The target is the bacterial tRNA threonylcarbamoyladenosine biosynthesis protein TsaE.

Target sequence: MNLTIITKSSEETKNLGKKVSRLAKPGDLLAFYGELGAGKTCFIQGIARGLKVKDYVNSPSFTIINEYQGKIPIYHFDLFRLNNAEEILEFSYEEYFYGEGLTVIEWAEKIEQFLPKEHLKIDIKFKDRYIRTISFIPQGDKFSNFVEELNKIENFRG

Starting binder sequence: WIQIAKILMKIVKKLLRAVSSGGGNSRQSRRQYRIYIQILQALQELYRRLRRRQRRRRRRRRRR

Backbone model:
């Protein structure tokens, strides 16, 4: 099951990230797709806030990998500067992907062939200047329930 | 076995980088690359299972 949600501001995108953080478990991997400026880092800042990260969260474009400590560790990859997928092989990325933190990857298409079979694809597209279409696309069986639970949270009115 | 899996993954990654950087030999290089990718994926799956087993053992060592 795919889920598509429309956000109308950067704050709505951040709040959606916070809701996603409520479902995230150690070992989960979220693979972000979308053009520059679409809101990937904004979404990830929302996730970090929901997991009680106290550090400033920025995209690690030149360091490639940042780690934040929240309720669980967050492993934040930014693959923008990779010229080819094989450059990721210089890292022991398996320690993150199969570790006990939440892995979030910006520009995940750069290493599509190296992603674990079980992950959640999150595709952020421009719909208008301030409006984003955010699609949640489970890969493998593990994340189908994740998307169902997220849909319930989005429909809840408290 | 976790360390052995790490060593084997490192070796296969070196082979992958050598094949991919060796230039545009087309058909034979692509086949060799695919084989190394399949081996890496198998080792990564083994590593994942070993890490999952290790985590379950740590949780079972809880004191009362």
């Amino acid at each position: 099951m795919n889920l598509t949600i429309i956000t109308k501001s950067s704050e709505e995108t951040k709040n959606l990230g916070k809701k996603v953080s409520r479902l995230a478990k150690p070992g989960d991997l979220l693979a972000f797709y979308g053009e520059l400026g679409a809101g990937k880092t904004c979404f990830i800042q929302g996730i970090a806030r929901g997991l009680k990260v106290k550090d400033y969260v920025n995209s690690p474009s030149f360091t490639i990998i940042n780690e934040y400590q929240g309720k669980i560790p967050i492993y934040h990859f930014d693959l923008f500067r990779l010229n080819n997928a094989e450059e990721i092989l210089e890292f022991s990325y398996e320690e993150y992907f199969y570790g006990e933190g939440l892995t979030v990857i910006e520009w995940a298409e750069k290493i599509e062939q190296f992603l674990p079979k079980e992950h959640l694809k999150i595709d952020i597209k421009f719909k208008d200047r301030y409006i984003r279409t955010i699609s949640f696309i489970p890969q493998g069986d593990k994340f189908s329930n994740f998307v169902e639970e997220l849909n319930k949270i989005e429909n809840f009115r408290g | 076995w976790i360390q052995i899996a790490k060593i084997l993954m490192k070796i296969v990654k070196k082979l992958l980088r050598a094949v991919s950087s060796g230039g545009g030999n087309s058909r034979q290089s692509r086949r060799q690359y695919r084989i190394y990718i399949q081996i890496l994926q198998a080792l990564q799956e083994l590593y994942r299972r070993l890490r999952r087993r290790q985590r379950r053992r740590r949780r079972r060592r809880r004191r009362r």

All structures and outcomes below come from computational prediction, and none is an experimental measurement.

## Variant 1

The starting binder, as the first parent sequence, receives K6R, L16A, I37F and L40E. On binder helix 1, K6 forms a salt bridge with target E95 and L16 rests against target L89. On helix 2, I37 meets target F114 and L40 grazes target L89, Y93, E94 and F114.

The calculation strongly disfavors the variant and yields no reliable complex. A carboxylate at position 40, between hydrophobic side chains and target E94, is a plausible liability, although no mutation is tested alone.

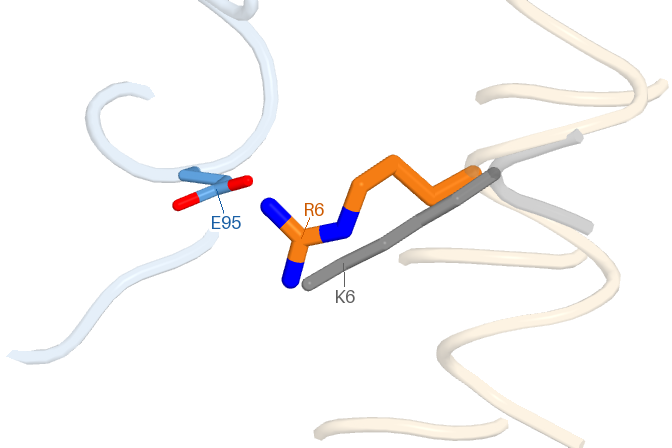
K6R near target E95, overlaid on the parent pose, with the old side chain gray, the new one orange and target residues blue. In every panel, a dashed line is a polar contact in that particular model; some don't hold up in repeat predictions, and the text doesn't count them.

## Variant 2

R48H and R51P alter helix 2, where R48 lies against target Y98 and R51 brushes target E95, Y98 and G99.

Binding is predicted to be weaker, and the binder's placement is uncertain. Proline lacks the amide hydrogen needed for helical hydrogen bonding and may distort helix 2, but its effect cannot be separated from that of the histidine.

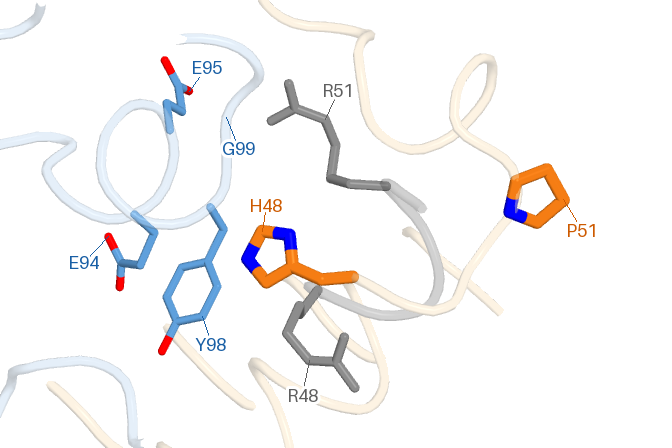
R48H and R51P with target E94, E95, Y98 and G99.

## Variant 3

The single mutation Q44E replaces a helix 2 glutamine that hydrogen bonds to target Y93 and E94.

This variant is predicted to bind much more weakly, with no well-defined pose. Glutamate has nearly the same shape as glutamine, so the likely cause is chemical: the side chain loses its hydrogen bond donor and brings a negative charge next to target E94.

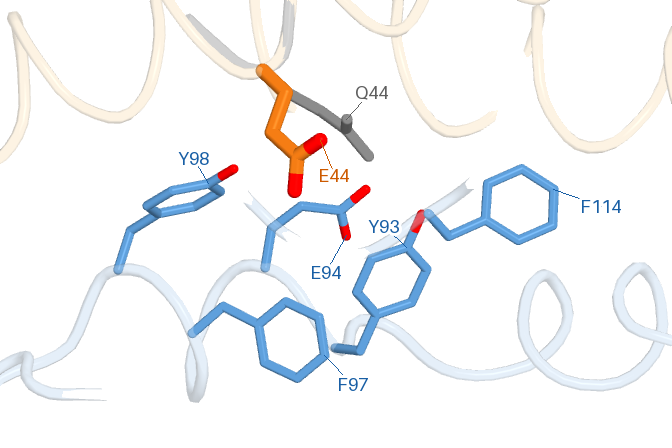
Q44E overlaid on the parent pose, with target Y93, E94, F97, Y98 and F114.

## Variant 4

L16Y is paired with R55K. Binder L16 contacts target L89, while R55, far along helix 2, forms a salt bridge with target E100 and a hydrogen bond to the backbone of target Y98.

The pair is strongly disfavored by the calculation, which cannot place the binder with confidence. Tyrosine may be too bulky beside target L89, and lysine keeps the charge of arginine without its reach or hydrogen bonding geometry. Either could contribute.

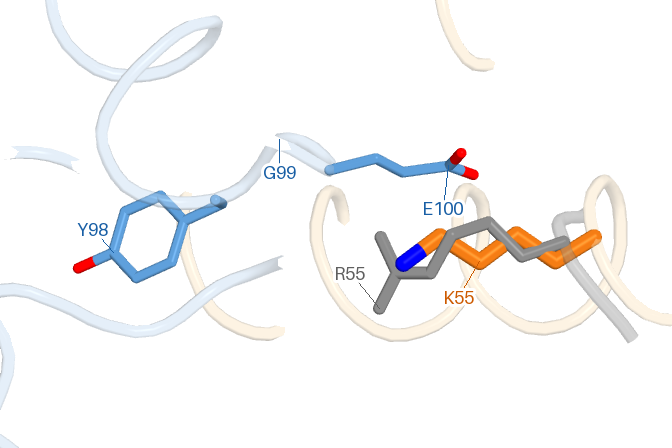
R55K with target Y98, G99 and E100.

## Variant 5

I37L exchanges one aliphatic isomer for another at the helix 2 position that sits against target F114.

The variant is predicted to bind more tightly and becomes the parent sequence. L37 still contacts target F114, so the contacts alone do not explain the gain. Leucine's higher helix propensity, or a better fit against the ring, may account for it.

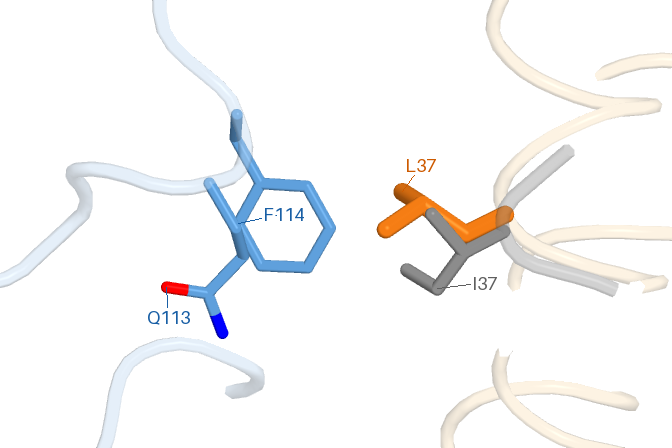
I37L with target Q113 and F114.

## Variant 6

K6M and R17K both fall on helix 1. In the parent sequence, K6 pairs with target E95, and R17 lies along target L89 and E90, forming a salt bridge with the latter.

Predicted binding is essentially unchanged, and the parent sequence is retained. M6 loses the salt bridge and only skims target E95, whereas K17 keeps both the L89 contact and the E90 salt bridge. The charge at position 6 therefore appears dispensable in this background.

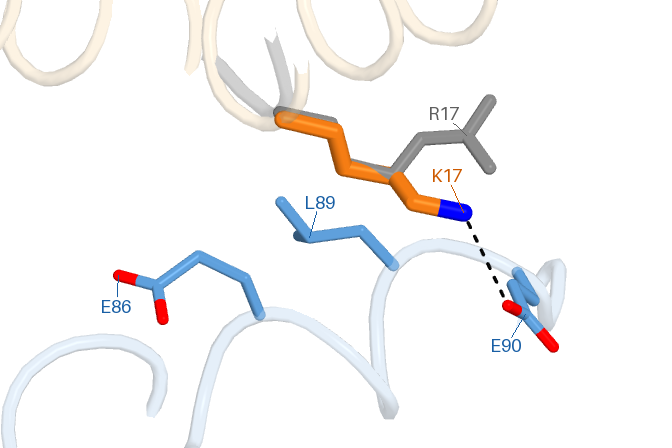
R17K with target E86, L89 and E90.

## Variant 7

This variant combines K6G, K13E, L40Y and R55K. Binder K6 and R55 pair with target E95 and E100, respectively, and L40 now rests on target F114. Binder K13 lies against target L89 and Y93, donates a hydrogen bond to the F91 backbone and forms a salt bridge with E94.

A large loss of affinity is predicted, and no dependable pose emerges. Charge reversal at position 13 is a likely contributor, since glutamate would repel target E94 and cannot donate the backbone hydrogen bond. Tyrosine may also crowd position 40.

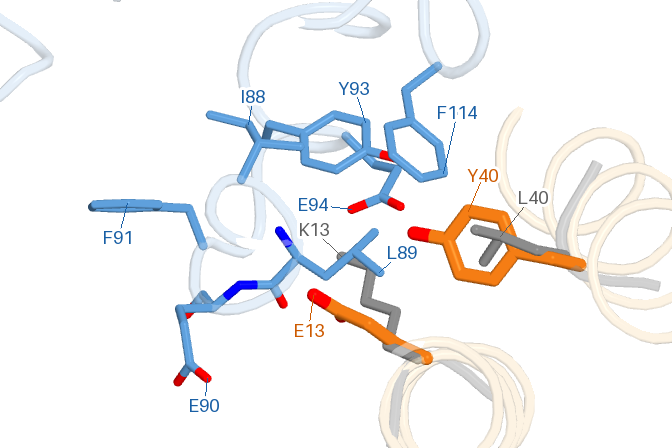
K13E and L40Y overlaid on the parent pose, with target I88, L89, E90, F91, Y93, E94 and F114.

## Variant 8

R17K is now combined with R55H. The two binder arginines form salt bridges with target E90 and E100, respectively, and R55 also bonds to the target Y98 backbone.

The calculation neither favors nor disfavors the pair, so the parent sequence stands. K17 again preserves its salt bridge and the contact with target L89. H55 gives up the salt bridge and backbone bond but lies against target E100 and hydrogen bonds to it, suggesting that a formal charge is not essential here.

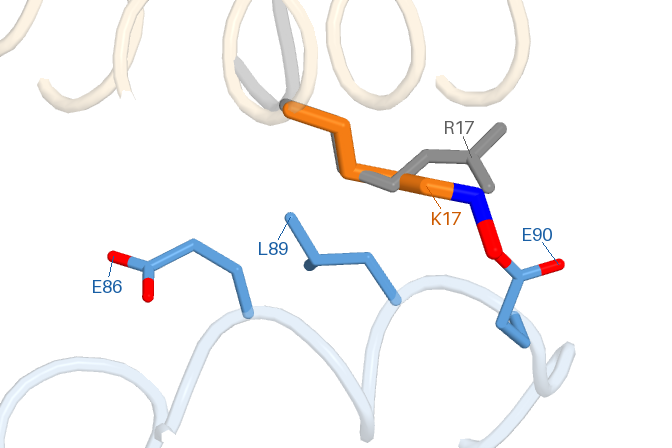
R17K beside target E86, L89 and E90.

## Variant 9

R51F places an aromatic ring at a helix 2 position whose arginine makes only glancing contact with target E94, E95, Y98 and G99.

The mutation is disfavored by the calculation, even though F51 settles against target Y98, G99 and E100. The added packing probably fails to compensate for removing a positive charge from an acidic neighborhood.

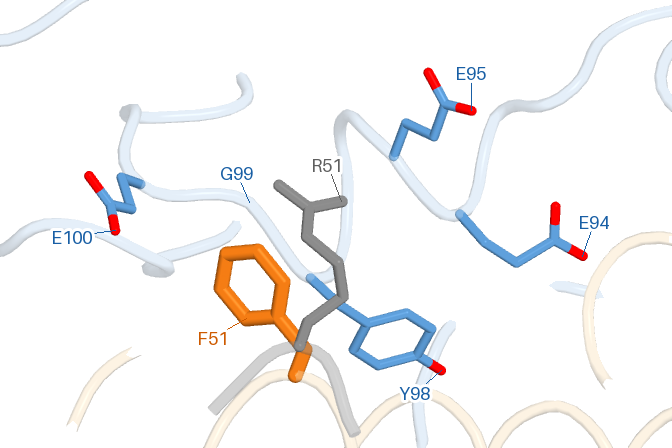
R51F with target E94, E95, Y98, G99 and E100.

## Variant 10

M9K on helix 1 accompanies R48E, R51M and R55Q on helix 2. Binder M9 contacts target E94, R48 contacts target Y98, R51 lies loosely near target E95, and R55 pairs with target E100.

Much weaker binding is predicted, and the binding mode is unresolved. The helix 2 mutations remove three positive charges and add a negative one opposite an acidic stretch of the target, which probably outweighs any attraction between the new lysine and target E94.

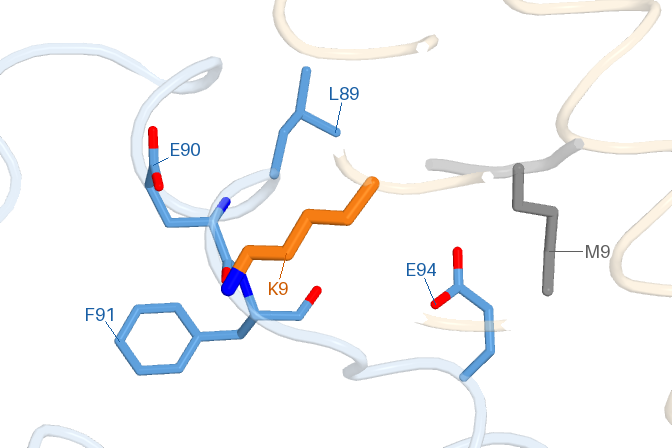
M9K overlaid on the parent pose, with target L89, E90, F91 and E94.

## Variant 11

M9A shortens the side chain that contacts target E94. Y33R replaces a helix 2 tyrosine that lies against target E86 and hydrogen bonds to both E86 and Q113.

The calculation strongly disfavors this combination and finds no convincing arrangement of the chains. Arginine complements target E86 in charge but may not reproduce the way a rigid phenol links it to Q113. Lost bulk at position 9 could matter as well.

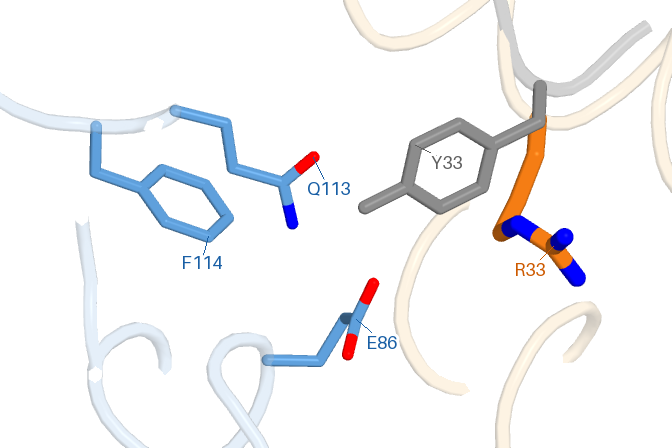
Y33R with target E86, Q113 and F114.

## Variant 12

The mutations are K13V, Y47H, R51K and R59A. Binder K13 engages target L89, F91, Y93 and E94, and Y47 lies against target E94 and Y98. Binder R51 is only loosely engaged, and R59 has no persistent partner.

The variant is predicted to bind far more weakly and lacks a reliable pose. Valine can supply neither the salt bridge nor the hydrogen bond of K13, which makes that mutation a reasonable suspect among the four.

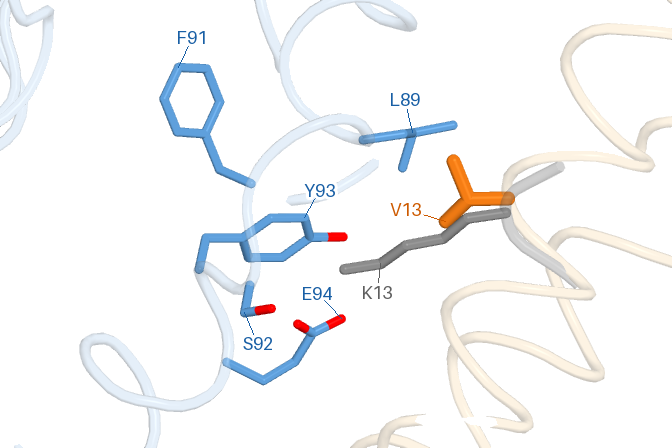
K13V overlaid on the parent pose, with target L89, F91, S92, Y93 and E94.

## Variant 13

M9I, R17M, Q41H and R48G span both helices. Binder M9 contacts target E94, R17 contacts target L89 and pairs with E90, Q41 grazes target Q113, and R48 lies against target Y98.

Tighter binding is predicted, and all four mutations enter the parent sequence. H41 hydrogen bonds to the target Q113 backbone and rests against F114. M17 keeps the L89 contact without the salt bridge, while I9 and G48 only brush their former partners.

Elsewhere, binder Q44 gains packing against target Y93 and Y98, and binder Y47 loses its Y98 contact while gaining a hydrogen bond to target E95. Binder K13 loses its contact with target Y93. The histidine's new interactions offer a plausible explanation for the gain, but are not isolated.

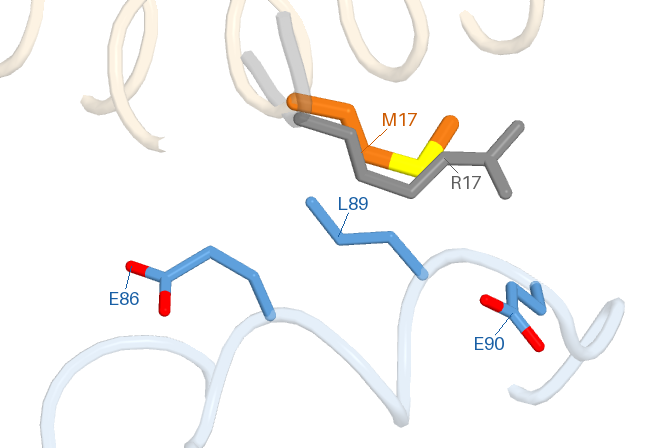
R17M with target E86, L89 and E90.

## Variant 14

M17N and S20R on helix 1 are combined with Y33E and E45L on helix 2. Binder M17 contacts target L89, S20 and Y33 both meet target E86, and Y33 also bonds to target Q113. Binder E45 lightly touches target Y98 and K117.

The set is heavily disfavored by the calculation, leaving the pose uncertain. Glutamate at position 33 would face the like charge of target E86, arginine may overfill position 20, and asparagine offers target L89 little nonpolar surface. Their separate effects are unknown.

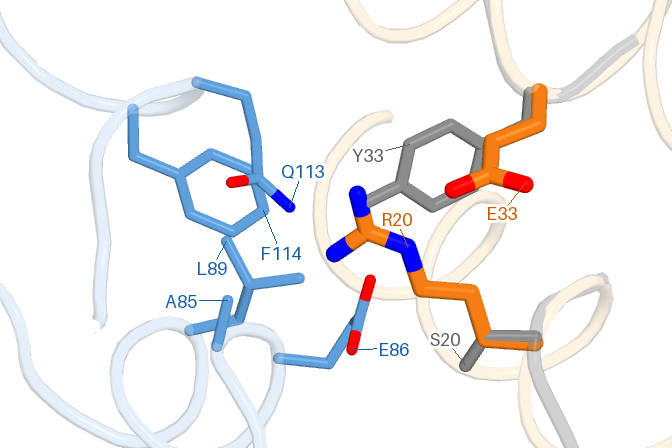
Y33E and S20R overlaid on the parent pose, with target A85, E86, L89, Q113 and F114.

## Variant 15

K6R and Y47L both lie near target E95. In the current parent sequence, K6 only skims that glutamate, whereas Y47 hydrogen bonds to it and lies against both it and target E94.

The calculation favors the pair, and both mutations are carried forward. R6 forms a salt bridge with target E95, L47 makes only light contact with E94 and E95, and binder E45 now rests on target Y98. A smaller residue at position 47 may let arginine approach E95, though neither mutation is tested alone. The result suggests that the other mutations drove the loss in variant 1, which also carries K6R.

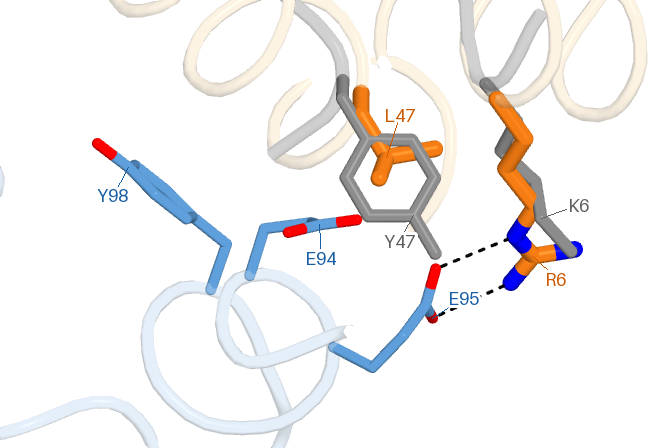
Y47L and K6R with target E94, E95 and Y98.

## Variant 16

K13R, L16I, L47V and R55K are each chemically conservative. Binder K13 bonds to target F91 and E94, and both K13 and L16 contact target L89. Binder L47 grazes target E94 and E95, and R55 pairs with target E100.

Binding is predicted to be much weaker, so the parent sequence is kept. R13 retains the lysine's interactions and adds a hydrogen bond to the target L89 backbone, and I16 additionally reaches target F114. However, V47 has no stable contact, and K55 loses its salt bridge. Binder R51 also loses a hydrogen bond to the target E95 backbone, I9 its packing on E94, and Q44 its packing on Y93, although Q44 gains a hydrogen bond to Y98.

These losses, perhaps with the lower helix propensity of the two β-branched residues, may outweigh the gains. R55K appears only in strongly disfavored variants, but never alone.

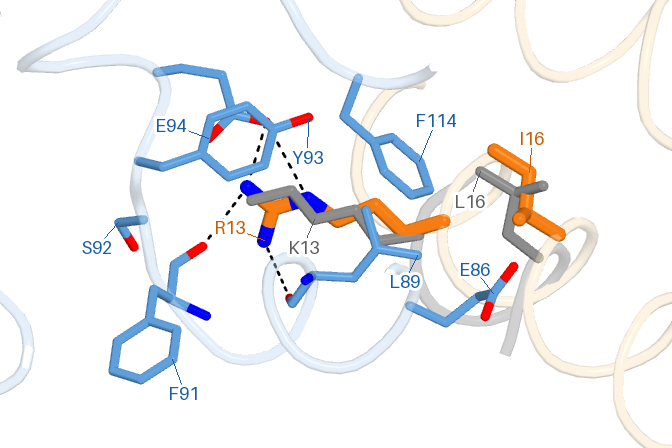
K13R and L16I with target E86, L89, F91, S92, Y93, E94 and F114.

## Best design and preferences of the target

Variant 15 is the best design overall. It carries K6R, M9I, R17M, I37L, Q41H, Y47L and R48G, has a confidently modelled interface, and is predicted to bind much more tightly than the starting binder.

Its sequence is: WIQIARILIKIVKKLLMAVSSGGGNSRQSRRQYRIYLQILHALQELLGRLRRRQRRRRRRRRRR

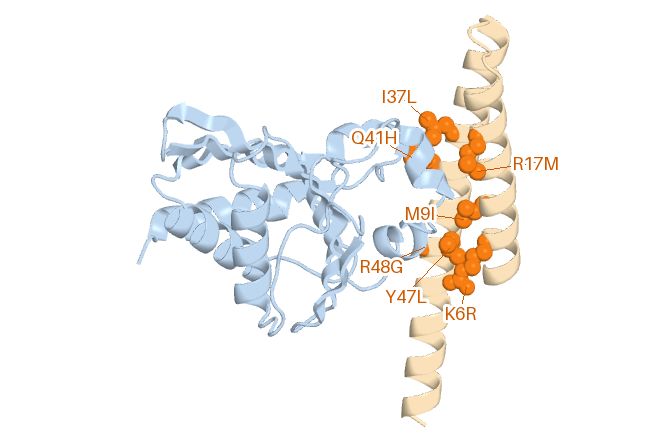
The final complex, with the target pale blue, the binder pale orange and side chains that differ from the start as orange spheres.

The predictions favor a binder that covers target L89 and F114 with nonpolar side chains and meets the surrounding glutamates with cations or hydrogen bond donors. On the binder, L16 and M17 cover L89, while L37, L40 and H41 meet F114, with H41 also bonding to the Q113 backbone. Leucine is preferred over isoleucine at position 37.

At the polar center, the predictions favor binder Q44 against target Y93 and E94, and K13 against target E94 and the F91 backbone. Binder Y33 links target E86 and Q113, R6 and R51 pair with target E95, and R55 pairs with target E100. Positions 6, 17, 47 and 48 appear more permissive, and histidine is tolerated at 55.

The clearest changes to avoid, each disfavored on its own, are glutamate at binder position 44 and phenylalanine at 51. Evidence from combined mutations also argues against acidic residues at 13, 33, 40 and 48, proline within helix 2, and lysine at 55. Additional contacts alone do not ensure tighter predicted binding.